# Designing an antibody Fv against a bacterial S4 domain protein

The target is an RNA-binding S4 domain-containing protein from bacteria, possibly a single domain of the full protein. Its binding site combines a hydrophobic patch, helical surface and a positively charged loop.

Target sequence: MPESGKSFNFEKTVPMRTFTLSGYPYIQLNQLMKLLGLAETGGEANLEITSGHVKVNGQVELQKRKKLFPGDRVDFNSETIIIAGE

Starting antibody Fv: VH: EVQLVQSGAEVKKPGESLKISCKGSGYTFTDYDVGWVRQMPGKGLEWMGLIDIENSYTEYSPSFQGQVTISADKSITTAYLQWSSLKASDTAMYYCARIEGSDSWTLDSWGQGTLVTVSS VL: DIVMTQTPLSSPVTLGQPASISCRSSQSLRDFLGKTYLSWLQQRPGQPPRLLIYEASKRFSGVPDRFSGSGAGTDFTLKISRVEAEDVGVYYCMQQLESPYTFGGGTKVEIK

Folding the sequences together gives this model.
Amino acid sequence: MPESGKSFNFEKTVPMRTFTLSGYPYIQLNQLMKLLGLAETGGEANLEITSGHVKVNGQVELQKRKKLFPGDRVDFNSETIIIAGE
Amino acid sequence: EVQLVQSGAEVKKPGESLKISCKGSGYTFTDYDVGWVRQMPGKGLEWMGLIDIENSYTEYSPSFQGQVTISADKSITTAYLQWSSLKASDTAMYYCARIEGSDSWTLDSWGQGTLVTVSS
Amino acid sequence: DIVMTQTPLSSPVTLGQPASISCRSSQSLRDFLGKTYLSWLQQRPGQPPRLLIYEASKRFSGVPDRFSGSGAGTDFTLKISRVEAEDVGVYYCMQQLESPYTFGGGTKVEIK
């Protein structure tokens, strides 16, 4: 049942994925997108980022090689990815 | 033919402003970042920063943050490096370079350099 | 900042003989996906730098095959199998893994 009175609409919960760094200190945004299949090539990932279609921690991210650390959140095409350190 | 052509040599006095240019041709200018590299007389190479031509995002080496401004005008396929107030220590050769941006991030084409001389 | 250390500072070489230049980084230049962000540049006297080798071992277009790069992690080598007069100049290693990008101090190759 949708919640009455909430400022958010009664939309479905956005799917969330966790990406684990597995001991590496960070991953770059364009690399994450390519690795997870959110873009087929590095050029496609770069274009999506430079065109303003990707958010990091709620803000549009224009830096192709943005470092993503544990706790960072990436939103793209109705997907959410949470970066974890382990 | 990929080319980066820089503006001519400059002789300036301390406190003067300067804007030097780097004009790209022979490729889609907005597909590549442009980086700037300083070489002081008799010294090695130093990274200054870059501009993403597509969206004007800039990134500076900490040593140059606040010391220079990197910009571009994509309608004339030109990137710029500028100082609001030159110092004698700014005397150097300045290179622009195109950054291959898919996966390798190499500086695959370089301008001929602009010599800037600042003397009292 | 990733520190890049080159040796030797100067490499006088007899024409036609090999030259070898070492570069060490203060940390691994390998990213999450295993790619190595190490380039070699050549700067001939009075000229801008030019790209020779990228990704530690890949020769850039138009670079003669007497130039080769090797190494991984933090230790890298540029070799010139048979030095020619046109190879005189300063050679720099450079990393593009992390901003600010950093260069080695350079190695001057000259004919003795």

Binder residues are marked HC (heavy chain) or LC (light chain), and unmarked residues belong to the target. Numbering is sequential along each chain. All structures and changes in binding described here are predictions, not measurements.

In the starting design, LC F32 sits in the hydrophobic patch of F19, L21, Y24, I27 and L35. On the charged loop, K64 forms salt bridges with HC D33 and HC D52, while HC W105 lies against K64 and R65. Each variant is built on the best design so far and compared with it.

## 1. LC Q96G

LC Q96G, in CDR-L3, leaves the ranking about the same. This position hydrogen-bonds to R65 through its backbone, which glycine can do too. Elsewhere, HC E59 loses its bond to Q63 and HC W105 its contact with K64, at no evident net cost. The mutation is not kept.

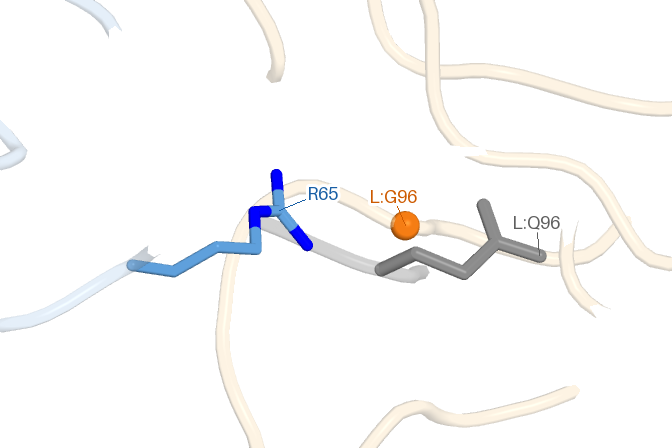
LC Q96G beside R65, with the old side chain in gray, the new residue in orange and the target in blue. Only one of the repeated predictions is pictured each time, with dashes for its possible hydrogen bonds; the description keeps to bonds found in a majority of the models.

## 2. HC W105Y and LC Y101F

Together, HC W105Y and LC Y101F give a predicted loss. In CDR-H3, the tyrosine still meets R65 and adds a hydrogen bond to N30, but gives up K64. In CDR-L3, the phenylalanine rests against R65 instead of hydrogen-bonding to it. Other contacts shift too, so the cause is not isolated, and the starting design stays.

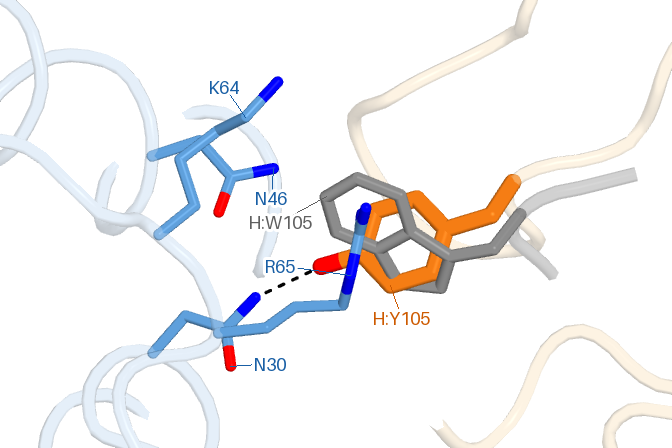
HC W105Y with N30, N46, K64 and R65.

## 3. HC N55Q and LC Q96W

The calculation strongly disfavors HC N55Q with LC Q96W. In CDR-H2, HC N55 normally bonds to the backbone of T50 and touches L62, while LC Q96 lies beside R65. The variant cannot be placed reliably, so its contacts are unknown, though either larger side chain might crowd the interface. Both are discarded.

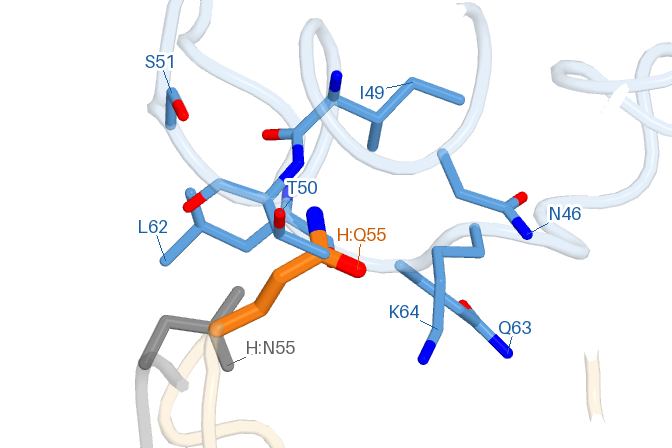
HC N55Q overlaid on the earlier pose, near T50, S51 and L62.

## 4. HC Y57H and LC D31L

With HC Y57H and LC D31L, the Fv is far less likely to bind, by the model. The original CDR-H2 tyrosine lies against Q63 and hydrogen-bonds to it, and the CDR-L1 aspartate bonds to Q31. A leucine side chain cannot make that bond, but no dependable complex emerges to show which change matters. Neither is kept.

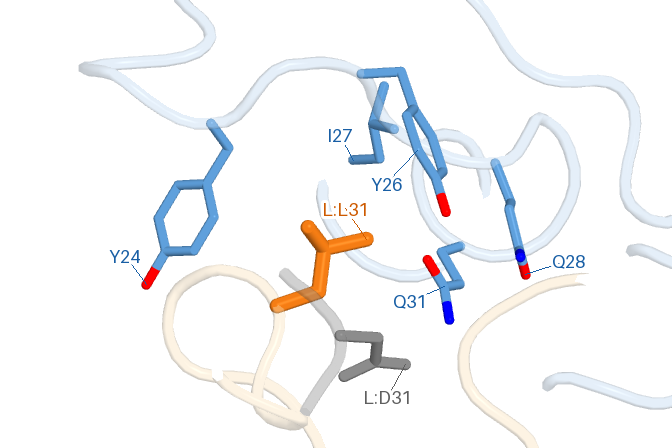
LC D31L with Y24, Y26, I27, Q28 and Q31.

## 5. HC G101I and HC W105Y

The CDR-H3 pair HC G101I and HC W105Y ranks lower and is dropped. Isoleucine preserves the backbone bond to N46 and reaches K64, while tyrosine again trades K64 for N30. CDR-H2 also loses contacts with T50, L62 and Q63, suggesting that reshaping one loop disturbs its neighbor.

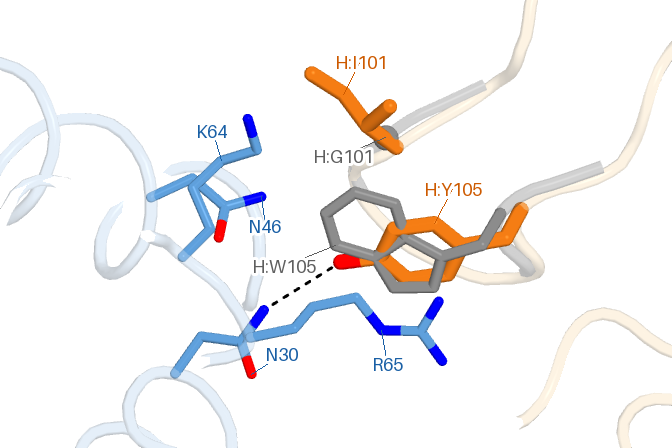
HC W105Y and HC G101I with N30, N46, K64 and R65.

## 6. HC D103E

HC D103E is essentially neutral in the calculation. Neither acid makes a lasting target contact from this CDR-H3 position, so a longer side chain of the same charge probably has little to affect. Aspartate stays.

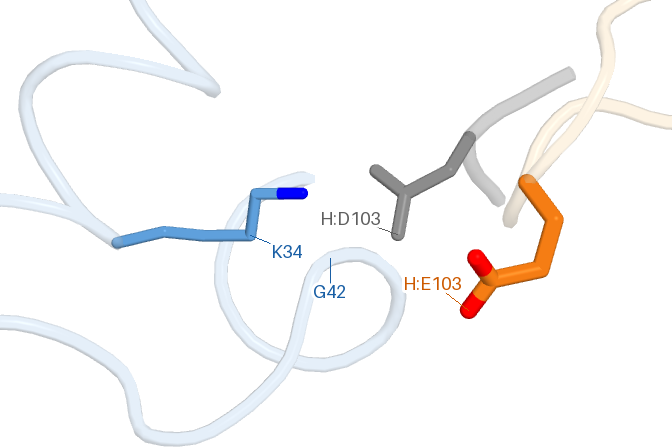
HC D103E with K34 and G42.

## 7. HC N55Q and LC L33W

Combining HC N55Q with LC L33W is predicted to weaken binding greatly. The original LC L33, in CDR-L1, fits against Q31 and L35, where tryptophan may be too bulky. Glutamine may also be too long to reproduce the bond from HC N55 to the T50 backbone. The modelled complex is too uncertain to check either idea, and the pair is set aside.

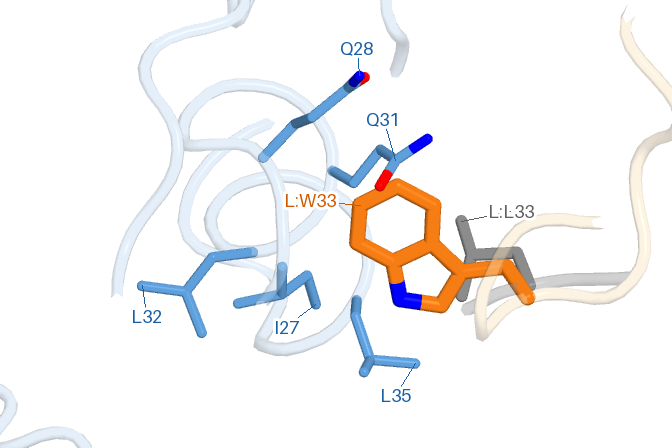
LC L33W superimposed on the earlier pose, near Q31, L32 and L35.

## 8. HC D33Q

HC D33Q, in CDR-H1, brings no clear predicted change. Its salt bridge to K64 disappears, as do the contacts of HC N55 with L62 and HC E59 with Q63. This bridge seems dispensable here, perhaps because HC D52 still pairs with the lysine. The starting design remains the best design so far.

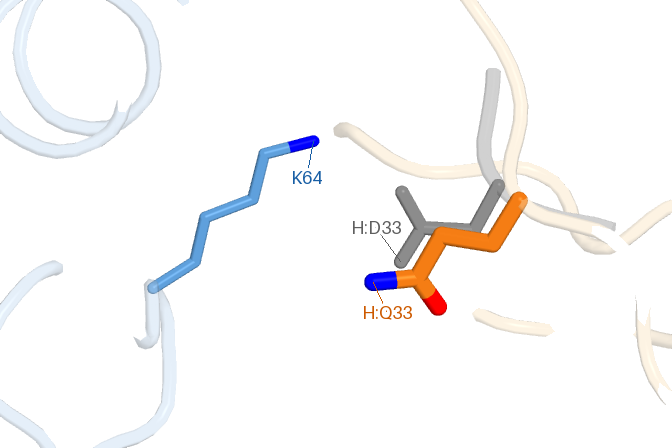
HC D33Q with K64.

## 9. HC D103L, LC F32Y and LC Y37R

A large predicted loss follows from HC D103L, LC F32Y and LC Y37R, and none is retained. With no trustworthy placement of the variant, only the old contacts offer clues. HC D103 has no stable partner, but LC F32Y may push a hydroxyl into the hydrophobic patch. LC Y37R adds positive charge at a position that grazes Q31 and R65, and could repel the latter.

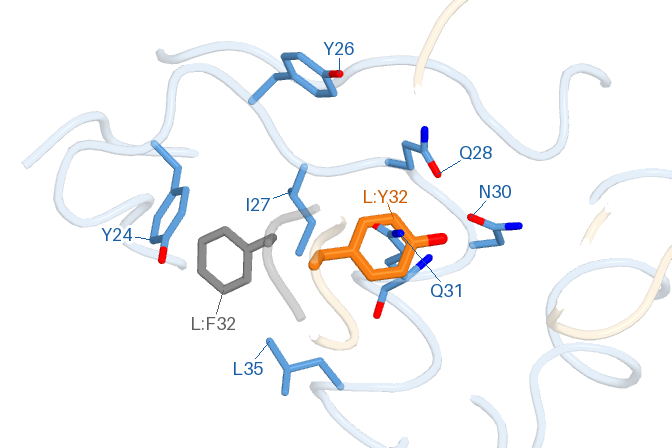
LC F32Y overlaid on the earlier pose, near Y24, I27 and L35.

## 10. HC L50E, HC D52Y and LC S99D

The calculation favors HC L50E, HC D52Y and LC S99D together. In place of the salt bridge to K64, HC Y52 spreads across T50, Q63 and K64 and hydrogen-bonds to the K64 backbone. This broader fit may outweigh the contacts that other residues lose with T50, L62 and K67.

The new acids, like the residues they replace, make no persistent contact, although their charge may suit the basic loop. No single mutation can be credited, and all three are carried forward.

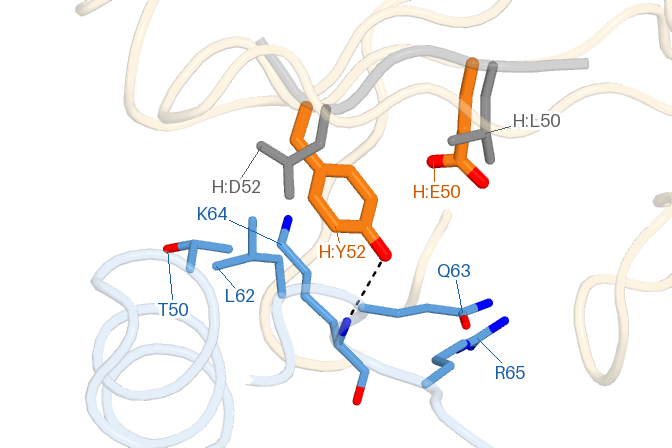
HC D52Y and HC L50E with T50, L62, Q63, K64 and R65.

## 11. HC Y57Q, LC F32S and LC Q96S

The variant with HC Y57Q, LC F32S and LC Q96S ranks far lower and is discarded. It removes the aromatic rings that meet Q63 and the hydrophobic patch, and shortens a side chain near R65. Small, polar serine is probably a poor match for the patch, but the variant's contacts cannot be modelled reliably.

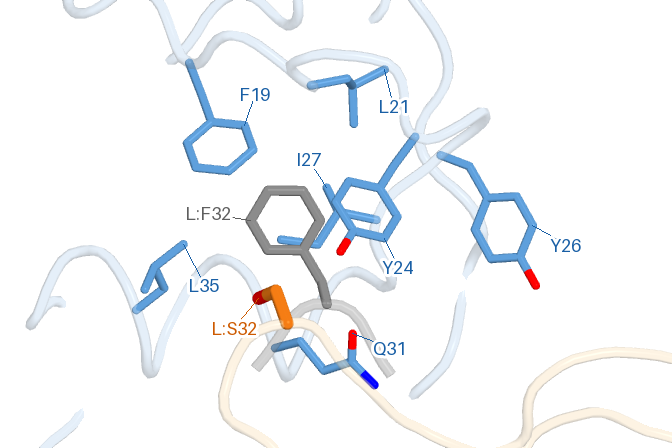
LC F32S placed on the earlier pose, with F19, L21, Y24, I27 and L35.

## 12. LC Y101F

On its own, LC Y101F is predicted to strengthen binding, and it is kept. Removing the hydroxyl ends a hydrogen bond to R65, and the ring now leans on that arginine. R65 also loses its bond to the LC Q96 backbone but gains salt bridges with HC E50 and LC D99, while LC L33 exchanges Q31 for K34.

The mutation plausibly frees R65 to pair with the new acids. Variant 2 lacks those acids and also carries HC W105Y, either of which could explain its different outcome.

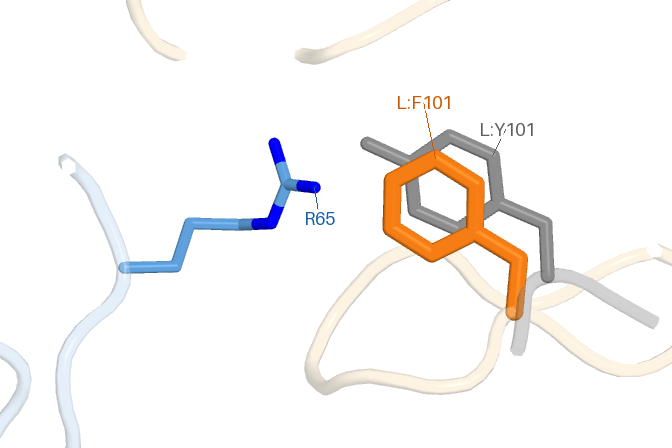
LC Y101F beside R65.

## 13. HC E54I and LC Q96G

HC E54I with LC Q96G yields a predicted gain, and both join the best design so far. Where the CDR-H2 glutamate only brushes T50, isoleucine settles against it, a reasonable match for threonine's methyl group. The backbones of LC G96 and LC L97 gain hydrogen bonds to R65, which loses its bridge to HC E50 and its close contact with LC F101.

Glycine may let CDR-L3 fit around the arginine. It is neutral in variant 1, but the background differs, so the two contributions cannot be separated.

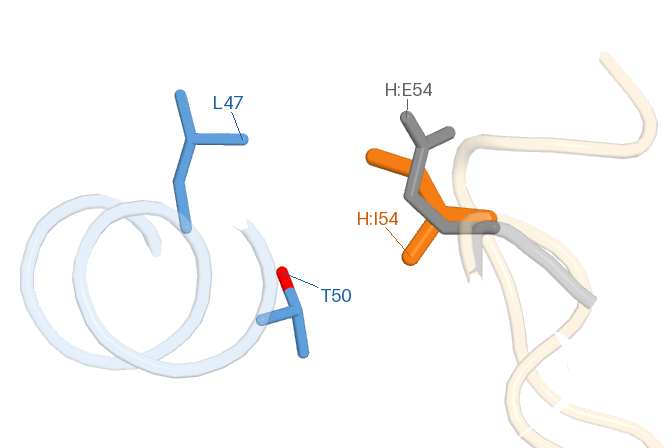
HC E54I with L47 and T50.

## 14. HC Y52R and HC S102K

HC Y52R and HC S102K make binding much less likely, by the model, and are not kept. Arginine abandons the tyrosine's place on T50, Q63 and K64 for N46 and L47. The CDR-H3 lysine turns a glancing contact into backbone bonds with G42 and G43, and touches T41.

Despite these and other new bonds, HC D33, HC I54 and HC Y57 lose contacts with K64, T50 and Q63, respectively. Extra positive charge near a basic loop may force a poorer fit.

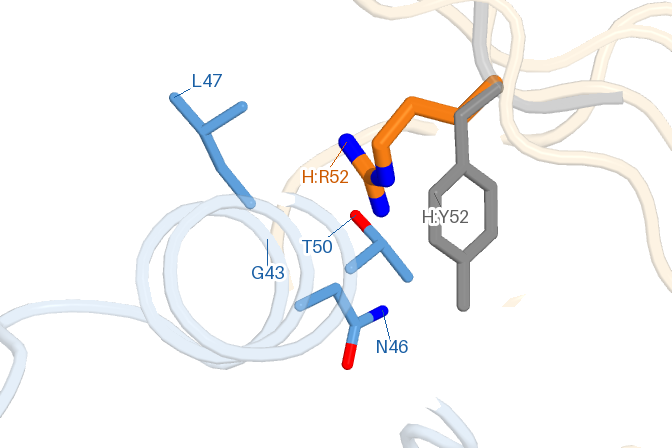
HC Y52R with G43, N46, L47 and T50, the old binder overlaid on the new pose.

## 15. HC Y52E, HC I54L and LC F32Q

HC Y52E, HC I54L and LC F32Q are jointly disfavored by the calculation. Glutamate touches only K64, without the bond to its backbone, and leucine merely skims L47, T50 and S51. Glutamine keeps Y24 and I27 and bonds to the Y26 backbone, but loses F19 and L35. Reduced nonpolar contact at any of these positions could be responsible, and none of the mutations is adopted.

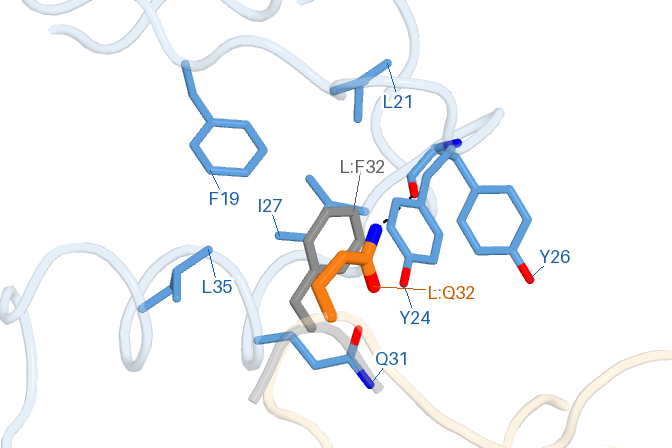
LC F32Q with F19, Y24, Y26, I27 and L35.

## 16. HC W105Q and LC F101Y

HC W105Q with the reversion LC F101Y produces a large predicted loss. Glutamine makes only faint contact with N30 and R65, where tryptophan covers K64 and R65. The restored tyrosine and HC E50 both bond to R65, but the backbones of LC G96 and LC L97 let go of it. Both mutations may contribute, and neither is kept.

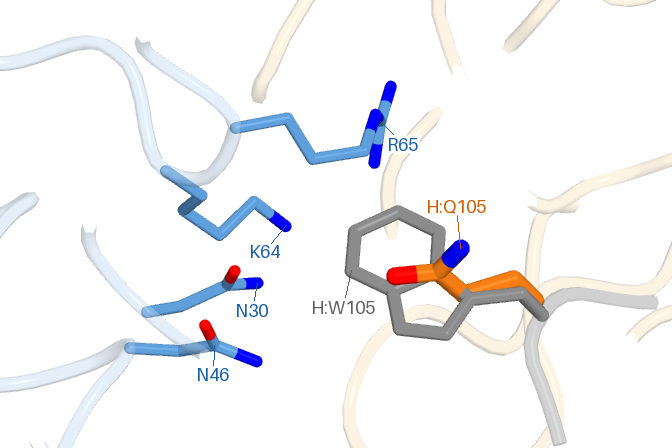
HC W105Q with N30, N46, K64 and R65.

## 17. HC W105Y

HC W105Y alone ranks lower, so tryptophan stays. Tyrosine again keeps R65, bonds to N30 and loses K64. R65 regains HC E50 and LC F101 but loses the LC L97 backbone. This variant isolates the mutation shared by variants 2 and 5, and suggests that a ring spanning both basic side chains is worth more than the added hydrogen bond.

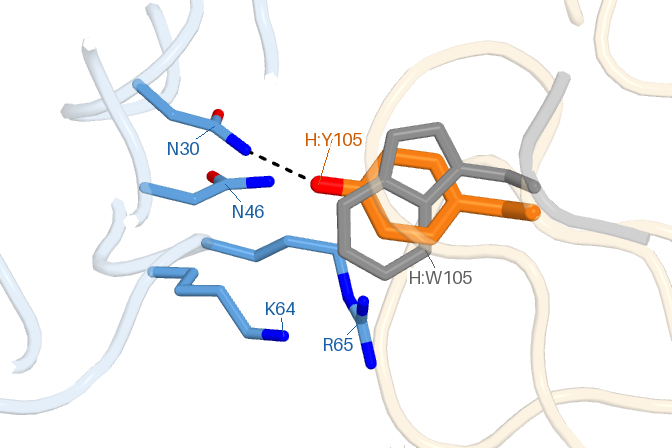
HC W105Y with N30, N46, K64 and R65.

## What the target wants from a binder

The overall best is variant 13, which ranks far higher than the start and has a confidently predicted interface. It carries HC L50E, HC D52Y, HC E54I, LC Q96G, LC S99D and LC Y101F.

Final sequence: VH: EVQLVQSGAEVKKPGESLKISCKGSGYTFTDYDVGWVRQMPGKGLEWMGEIYIINSYTEYSPSFQGQVTISADKSITTAYLQWSSLKASDTAMYYCARIEGSDSWTLDSWGQGTLVTVSS VL: DIVMTQTPLSSPVTLGQPASISCRSSQSLRDFLGKTYLSWLQQRPGQPPRLLIYEASKRFSGVPDRFSGSGAGTDFTLKISRVEAEDVGVYYCMQGLEDPFTFGGGTKVEIK

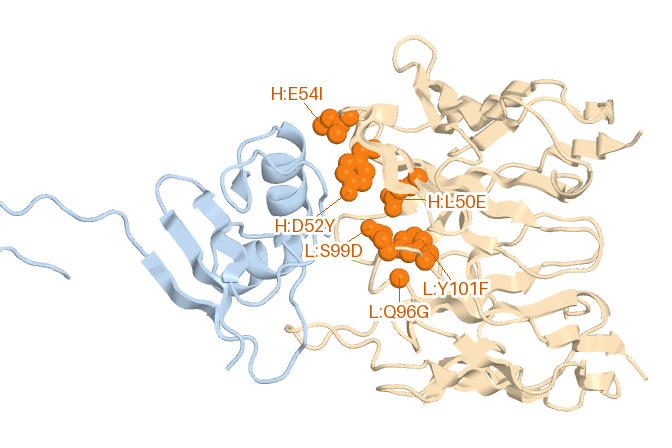
The final complex, with the target pale blue, the binder pale orange and side chains that differ from the start as orange spheres.

The predictions favor aromatic side chains at the center of the interface: HC W105 across K64 and R65, HC Y52 over T50, Q63 and K64, HC Y57 against L62 and Q63, and LC F32 in the hydrophobic patch. Of these, only the tryptophan is tested by a single mutation. At T50, the favored design offers nonpolar HC I54 and a hydrogen bond from HC N55.

Around R65, the calculation prefers phenylalanine to tyrosine at LC position 101 once acids are nearby. In the best design, LC D99 and the backbones of LC G96 and LC L97 hold this arginine. LC E98 pairs with K67 and HC D33 with K64, though the latter bridge appears dispensable in the starting design.

The predictions argue against smaller side chains in place of HC W105. With less certainty, because the mutations come in combinations, they also disfavor polar replacements for LC F32, lengthening HC N55, tryptophan at LC positions 33 or 96, and added positive charge facing this basic site.